# Reading a nanobody interface one change at a time

The target is the zinc-binding loop region of a homing endonuclease domain-containing protein from the lancelet Branchiostoma floridae.

Target sequence: MAAFYRQRPSNVQEASLRYRIVTKTFVSAEGCIIWKGARTRKGYGKMKVTSGGREETLSPHRLLYFLDSGLDNLDPTMQVSHLCHEKRCVNLAHLSLEQNVVNQQRKNCFAEKHCMGHPQHPDCIIIH

The binder is a 120-residue nanobody that starts as: QVQLQESGGGLVQAGGSLRLSCAASGSSFIIILMDWDRQAPGKQRELVATIAVGGLTFYADSVKGRFTISRDNAKNTVYLQMNSLKPEDTAVYYCNAFVQFTEENQEDYWGQGTQVTVSS

Backbone model:
Amino acid sequence: MAAFYRQRPSNVQEASLRYRIVTKTFVSAEGCIIWKGARTRKGYGKMKVTSGGREETLSPHRLLYFLDSGLDNLDPTMQVSHLCHEKRCVNLAHLSLEQNVVNQQRKNCFAEKHCMGHPQHPDCIIIH
Amino acid sequence: QVQLQESGGGLVQAGGSLRLSCAASGSSFIIILMDWDRQAPGKQRELVATIAVGGLTFYADSVKGRFTISRDNAKNTVYLQMNSLKPEDTAVYYCNAFVQFTEENQEDYWGQGTQVTVSS
């Protein structure tokens, strides 16, 4: 897990990171907020963040979720899943913090083009 | 093209309140984010508050708890509610918008500013 997620950044750093993310996005016709910056080979967004003199590569969607959540730290065993199945999306309404088992359920919902429900977690957003 | 029109500035006594408005008009567009900045005489321009897509807000430390940024999507208008005003809040307040016309075409727009004066 990136060391960045072990504690909250200062208000100034948080503001700077939010601004960096949002100004490198566009809104799609489907309502996704799409990251335009660098991407991993698997298609997820990535960005470099310097904190405490160390540079880390973080995912914009996971970072933005953490900043908005108010959490003191982000559990490394939890996933920030895309409800919309768009890997570049940073729209918080399309993101869910959940364990891997819930993420596996969503793959089945996507394949069936129908959300079967996820107790204590948001429904999928099925986009054709 | 988008035009930004600020309003709501004026003279108020310390401890008072003002509500600034920034109305955006023009052809089909989406506001990605909108800022309120301010600049006092002889000082550098500073970010006061931001509202962005996805419901995100940010406030400078100097105004947290006193100022609230909000948006009326039906009117394409962003508001800055300023409570518990101090003489240090005296400045020209500027509305700025980062706007999307298409997925590939995004542009910045700036308002002309509105004066806020807080008397002691």

The site on the target spans a helical stretch from Asn11 to Thr23, a strand from Thr25 to Ser28, and nearby residues including Ile33, Lys36, Leu64, Asp68 and Leu92. Numbering runs sequentially along each chain, without an antibody scheme.

Every structure and outcome here is computed; none comes from measurement. Each variant changes the binder and is compared with the reference, the best design so far.

## 1. What does N105G do in CDR3?

Predicted affinity falls sharply. The binder's Asn105 has no stable contact with the target, yet the variant cannot be docked with confidence. Contacts do not explain this, though glycine may make the loop too flexible.

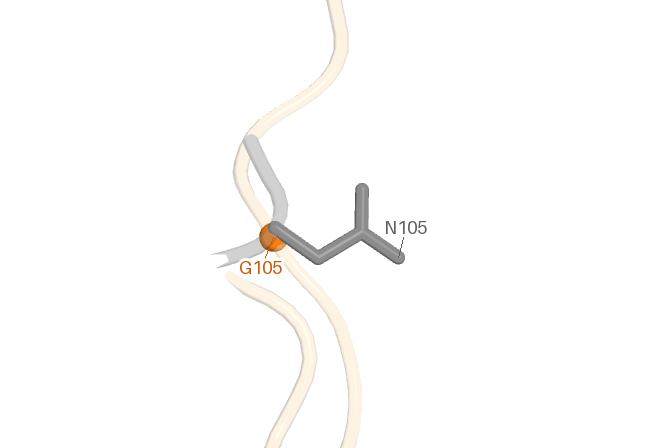
N105G laid onto the earlier pose, with the old side chain gray and the new one orange; target residues, blue in close-ups, are too distant to appear. Throughout, dashed lines are the polar contacts of just the one model drawn; the description keeps to bonds found in a majority of the models.

## 2. How does Q106L fare in CDR3?

Predicted affinity is about unchanged. Glutamine hydrogen-bonds to the target's Lys36 and the backbone of Thr25, whereas leucine only grazes them. These bonds apparently add little, perhaps because water can satisfy the same groups.

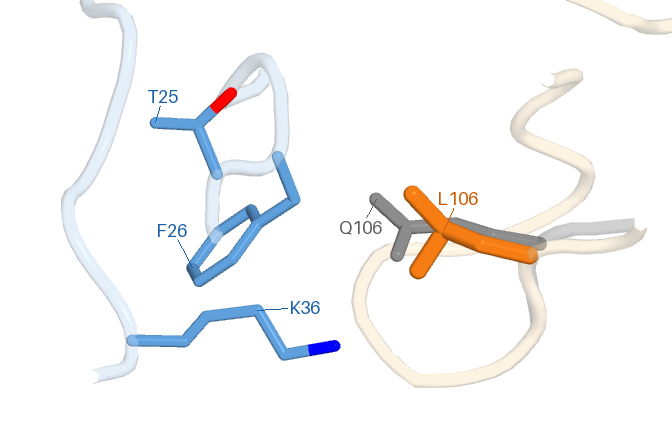
Q106L with target residues Thr25, Phe26 and Lys36.

## 3. What happens with L33R and F58L together?

The calculation shows no real preference. In CDR1, Leu33 rests against the target's Tyr19; arginine adds a hydrogen bond to it and reaches Val22 and Thr23. In CDR2, Phe58 covers the target's Asn11 and Ala15, while leucine meets Ala15 and Arg18. The binder's Leu56 also loses contact with Asp68. Gains and losses may cancel.

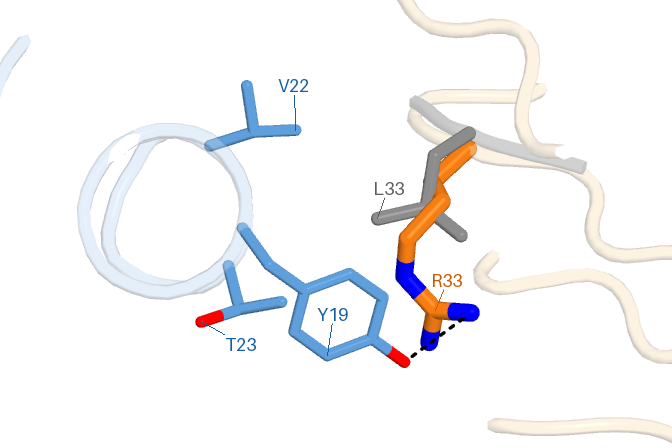
L33R with target residues Tyr19, Val22 and Thr23.

## 4. What is the effect of E103I in CDR3?

This variant is predicted to bind far more weakly. Glu103 lies against the target's Phe26, and with isoleucine no reliable binding arrangement emerges. A greasy side chain might seem a natural partner for an aromatic ring, but its branching or lack of charge may not suit this loop.

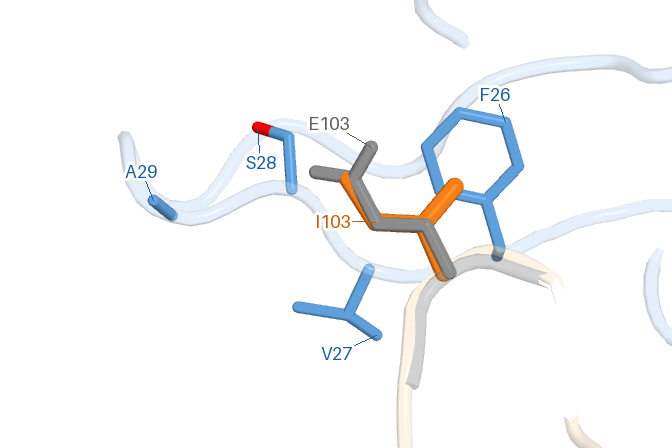
E103I laid onto the earlier pose, with target residues Phe26 through Ala29.

## 5. How do L56E and Y59L fare in CDR2?

The pair is strongly disfavored by the calculation, which finds no trustworthy complex. Leu56 nestles among the target's Leu64, Asp68 and Leu92, where glutamate would bring negative charge to two leucines and another acid. Tyr59 bonds to the target's Asn11 through its backbone, which leucine retains. L56E is thus the likelier cause, though neither change is tested alone.

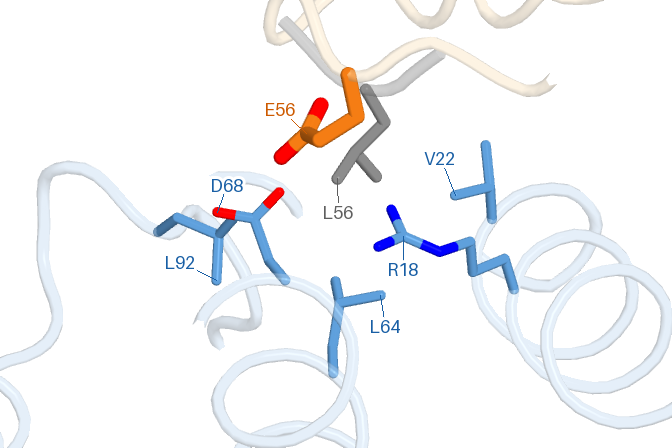
L56E laid onto the earlier pose, with target residues including Leu64, Asp68 and Leu92.

## 6. What does F98Y do in CDR3?

Predicted affinity rises, and this variant becomes the reference. Phenylalanine leans on the target's Thr23. Tyrosine keeps that contact and adds hydrogen bonds to the backbone of Thr23 and Thr25, so its hydroxyl probably satisfies polar groups already within reach. Elsewhere, the binder's Phe58 gains contact with Arg18, and its Glu103 bonds to the backbone of Ala29.

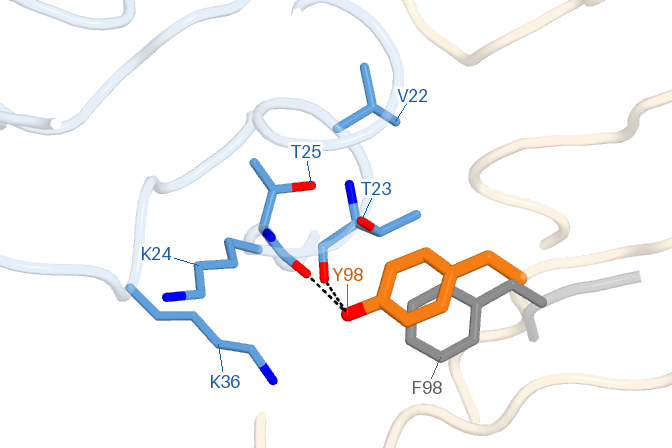
F98Y with target residues Val22 through Thr25 and Lys36.

## 7. What follows from Q100R in CDR3?

Predicted affinity decreases steeply. Gln100 fits against the target's Phe26 and Val27 and hydrogen-bonds to the Val27 backbone. With arginine, the binder's placement becomes uncertain. A longer, charged side chain may be unable to reproduce the fit of the neutral amide.

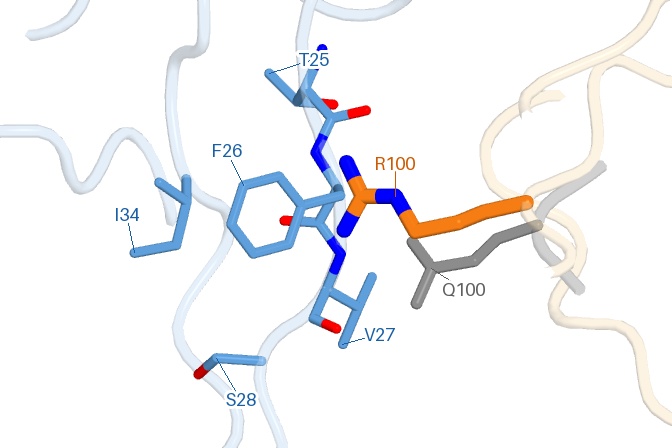
Q100R laid onto the earlier pose, with target residues Thr25 through Ser28 and Ile34.

## 8. What happens with L33W and F58R together?

The variant is predicted to bind much more weakly and has no dependable docked position. In the reference, Leu33 meets the target's Tyr19 and Val22, while Phe58 spreads across Asn11, Glu14, Ala15 and Arg18. Tryptophan may crowd the first patch, or arginine may be repelled by Arg18 in the second; the pair cannot tell us which.

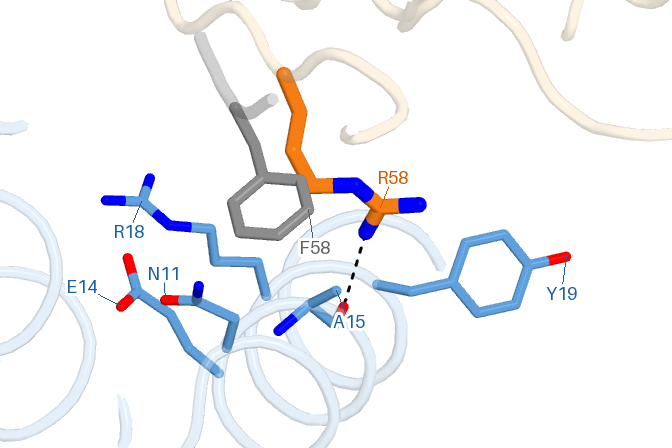
F58R with target residues Asn11, Glu14, Ala15, Arg18 and Tyr19.

## 9. How do V53A and G54I fare in CDR2?

Predicted affinity falls a long way. Val53 sits against the target's Ile33, which the smaller alanine only brushes. Gly54 skims the target's Ile33 and Asn91, and isoleucine does little more at Asn91 and Leu92. Lost hydrophobic contact, a turn strained by replacing glycine, or both could be responsible.

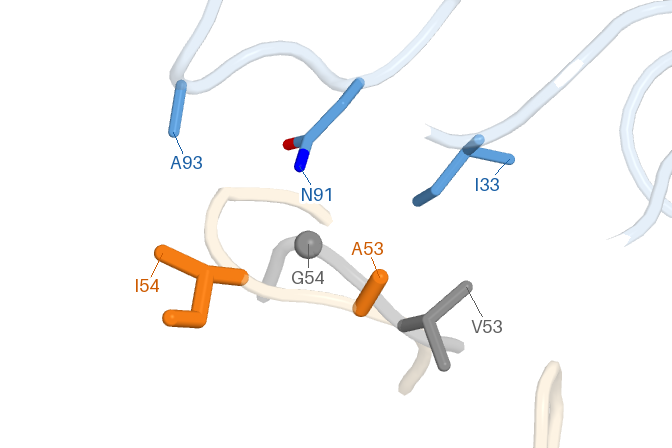
V53A and G54I with target residues Ile33, Asn91 and Ala93.

## 10. What is the effect of T57I in CDR2?

The calculation favors this change, and it joins F98Y in the reference. Threonine and isoleucine both make only glancing contact with the target's Arg18, so direct contacts offer no explanation. The binder's framework residue Asp61 gains a backbone hydrogen bond to the target's Asn11, suggesting an indirect adjustment.

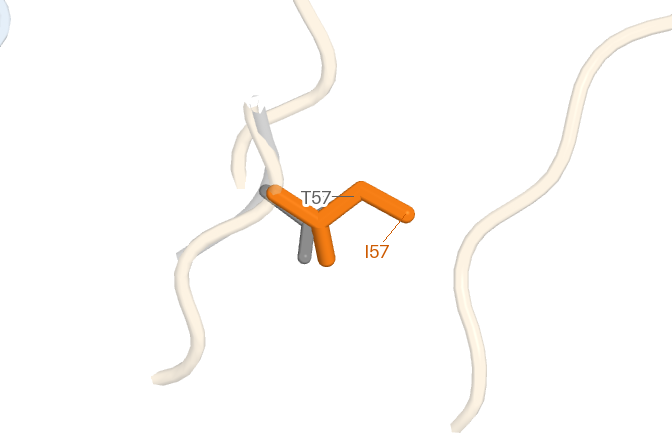
T57I, with no target residue close enough to be drawn.

## 11. What do M34V and N105R do together?

Predicted affinity stays about level. Neither position, 34 in CDR1 or 105 in CDR3, holds a lasting target contact before or after. That arginine is tolerated here suggests the earlier trouble at 105 lies with glycine rather than with losing asparagine.

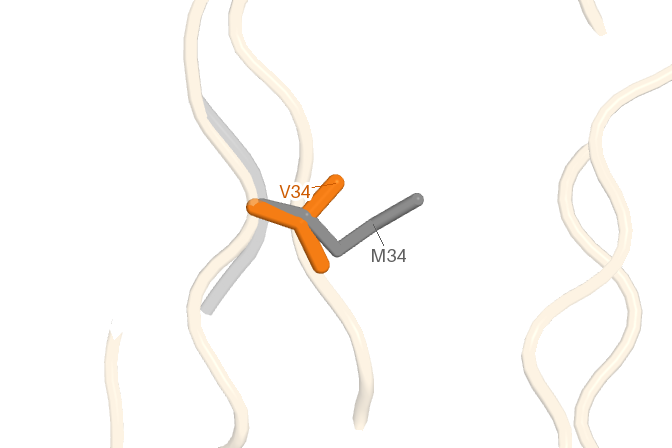
M34V, with no target residue close enough to be drawn.

## 12. What follows from D35G and D108S?

This variant is predicted to bind more tightly, and both changes are carried forward. Asp35 in CDR1 and Asp108 in CDR3 each graze the target's Tyr19, while their replacements make no persistent contact. Removing acids that are costly to shield from water may help, but neither change can be credited alone.

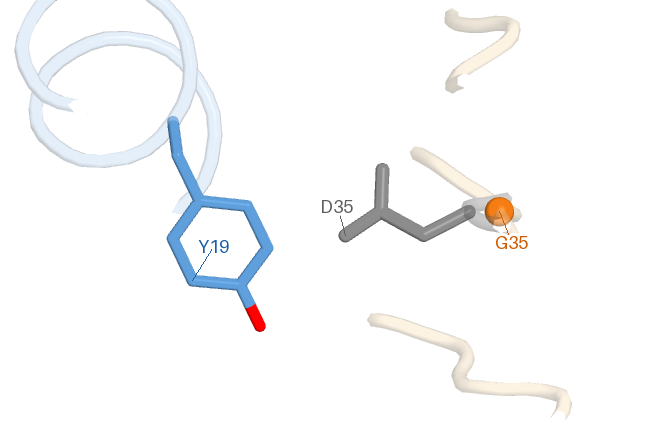
D35G with target residue Tyr19.

## 13. How does Q100E fare in CDR3?

Predicted affinity decreases greatly, and no convincing complex forms in the model. Glutamate nearly matches glutamine in shape, but it is charged and cannot donate a hydrogen bond. Taken with Q100R, this suggests that the spot beside the target's Phe26 and Val27 prefers a neutral amide to either charge.

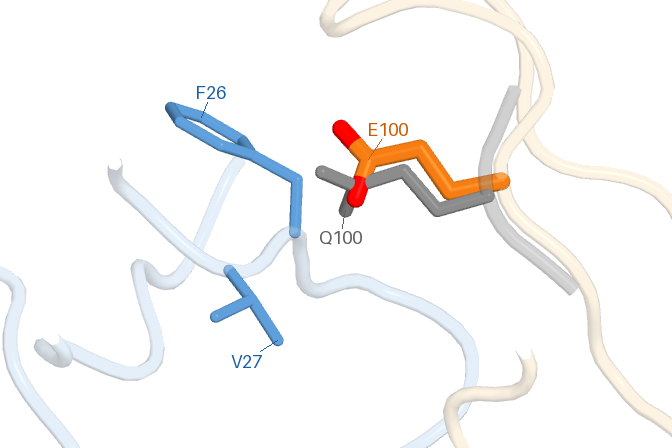
Q100E laid onto the earlier pose, with target residues Phe26 and Val27.

## 14. What does L33R do on its own?

Predicted affinity hardly moves. Leucine and arginine both lie against the target's Tyr19 and Val22, and the hydrogen bond seen in variant 3 is absent. Arginine's hydrocarbon stem probably stands in for leucine.

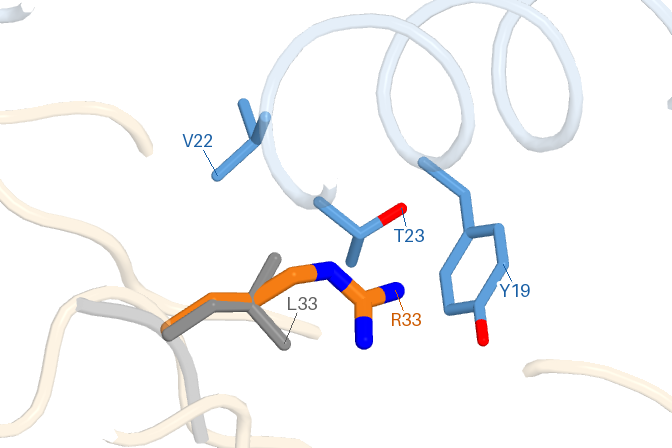
L33R with target residues Tyr19, Val22 and Thr23.

## 15. What is the effect of I32Q in CDR1?

The calculation disfavors it. Ile32 lightly touches the target's Val22, Thr25, Phe26 and Val27. Glutamine hydrogen-bonds to both the side chain and backbone of Thr25 and presses against Val27, but the binder's Gln106 loses contact with Phe26. The new bonds may not repay the cost of placing a polar group in a largely nonpolar patch.

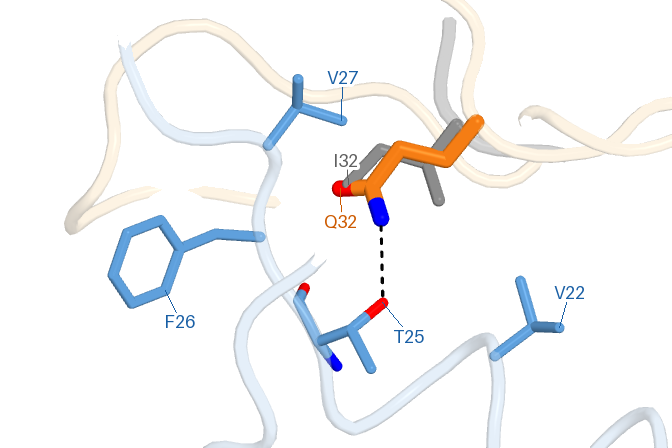
I32Q with target residues Val22, Thr25, Phe26 and Val27.

## The resulting design and what the target wants

The best design overall is variant 12, carrying D35G, T57I, F98Y and D108S. It is predicted to bind far more tightly than the starting nanobody, with a confidently modelled interface.

Its sequence: QVQLQESGGGLVQAGGSLRLSCAASGSSFIIILMGWDRQAPGKQRELVATIAVGGLIFYADSVKGRFTISRDNAKNTVYLQMNSLKPEDTAVYYCNAYVQFTEENQESYWGQGTQVTVSS

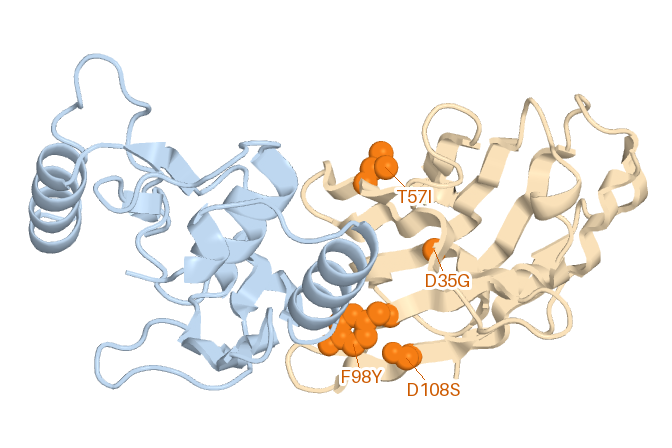
The whole final complex, with the target pale blue, the binder pale orange and side chains that differ from the start as orange spheres.

In CDR3, the predictions favor Tyr98 bonding to the backbone of the target's Thr23 and Thr25, neutral Gln100 against Phe26 and Val27, and Glu103 beside Phe26 and Ala29. Position 106 accepts glutamine or leucine.

In CDR2, they favor keeping hydrophobic side chains: Val53 against the target's Ile33, Leu56 between Leu64 and Leu92, and Phe58 along the helix, although this evidence comes from paired changes. The binder's Tyr59 backbone and Asp61 hold the target's Asn11, and isoleucine is preferred to threonine at 57. Near the target's Tyr19, binder position 33 takes leucine or arginine, and small neutral residues at 35 and 108 are favored as a pair.

The predictions argue against either charge at 100, isoleucine at 103, glycine at 105 and glutamine at 32, as well as the pairs L56E with Y59L, L33W with F58R, and V53A with G54I. An added hydrogen bond appears most useful when, as with Tyr98, it leaves the surrounding contacts intact.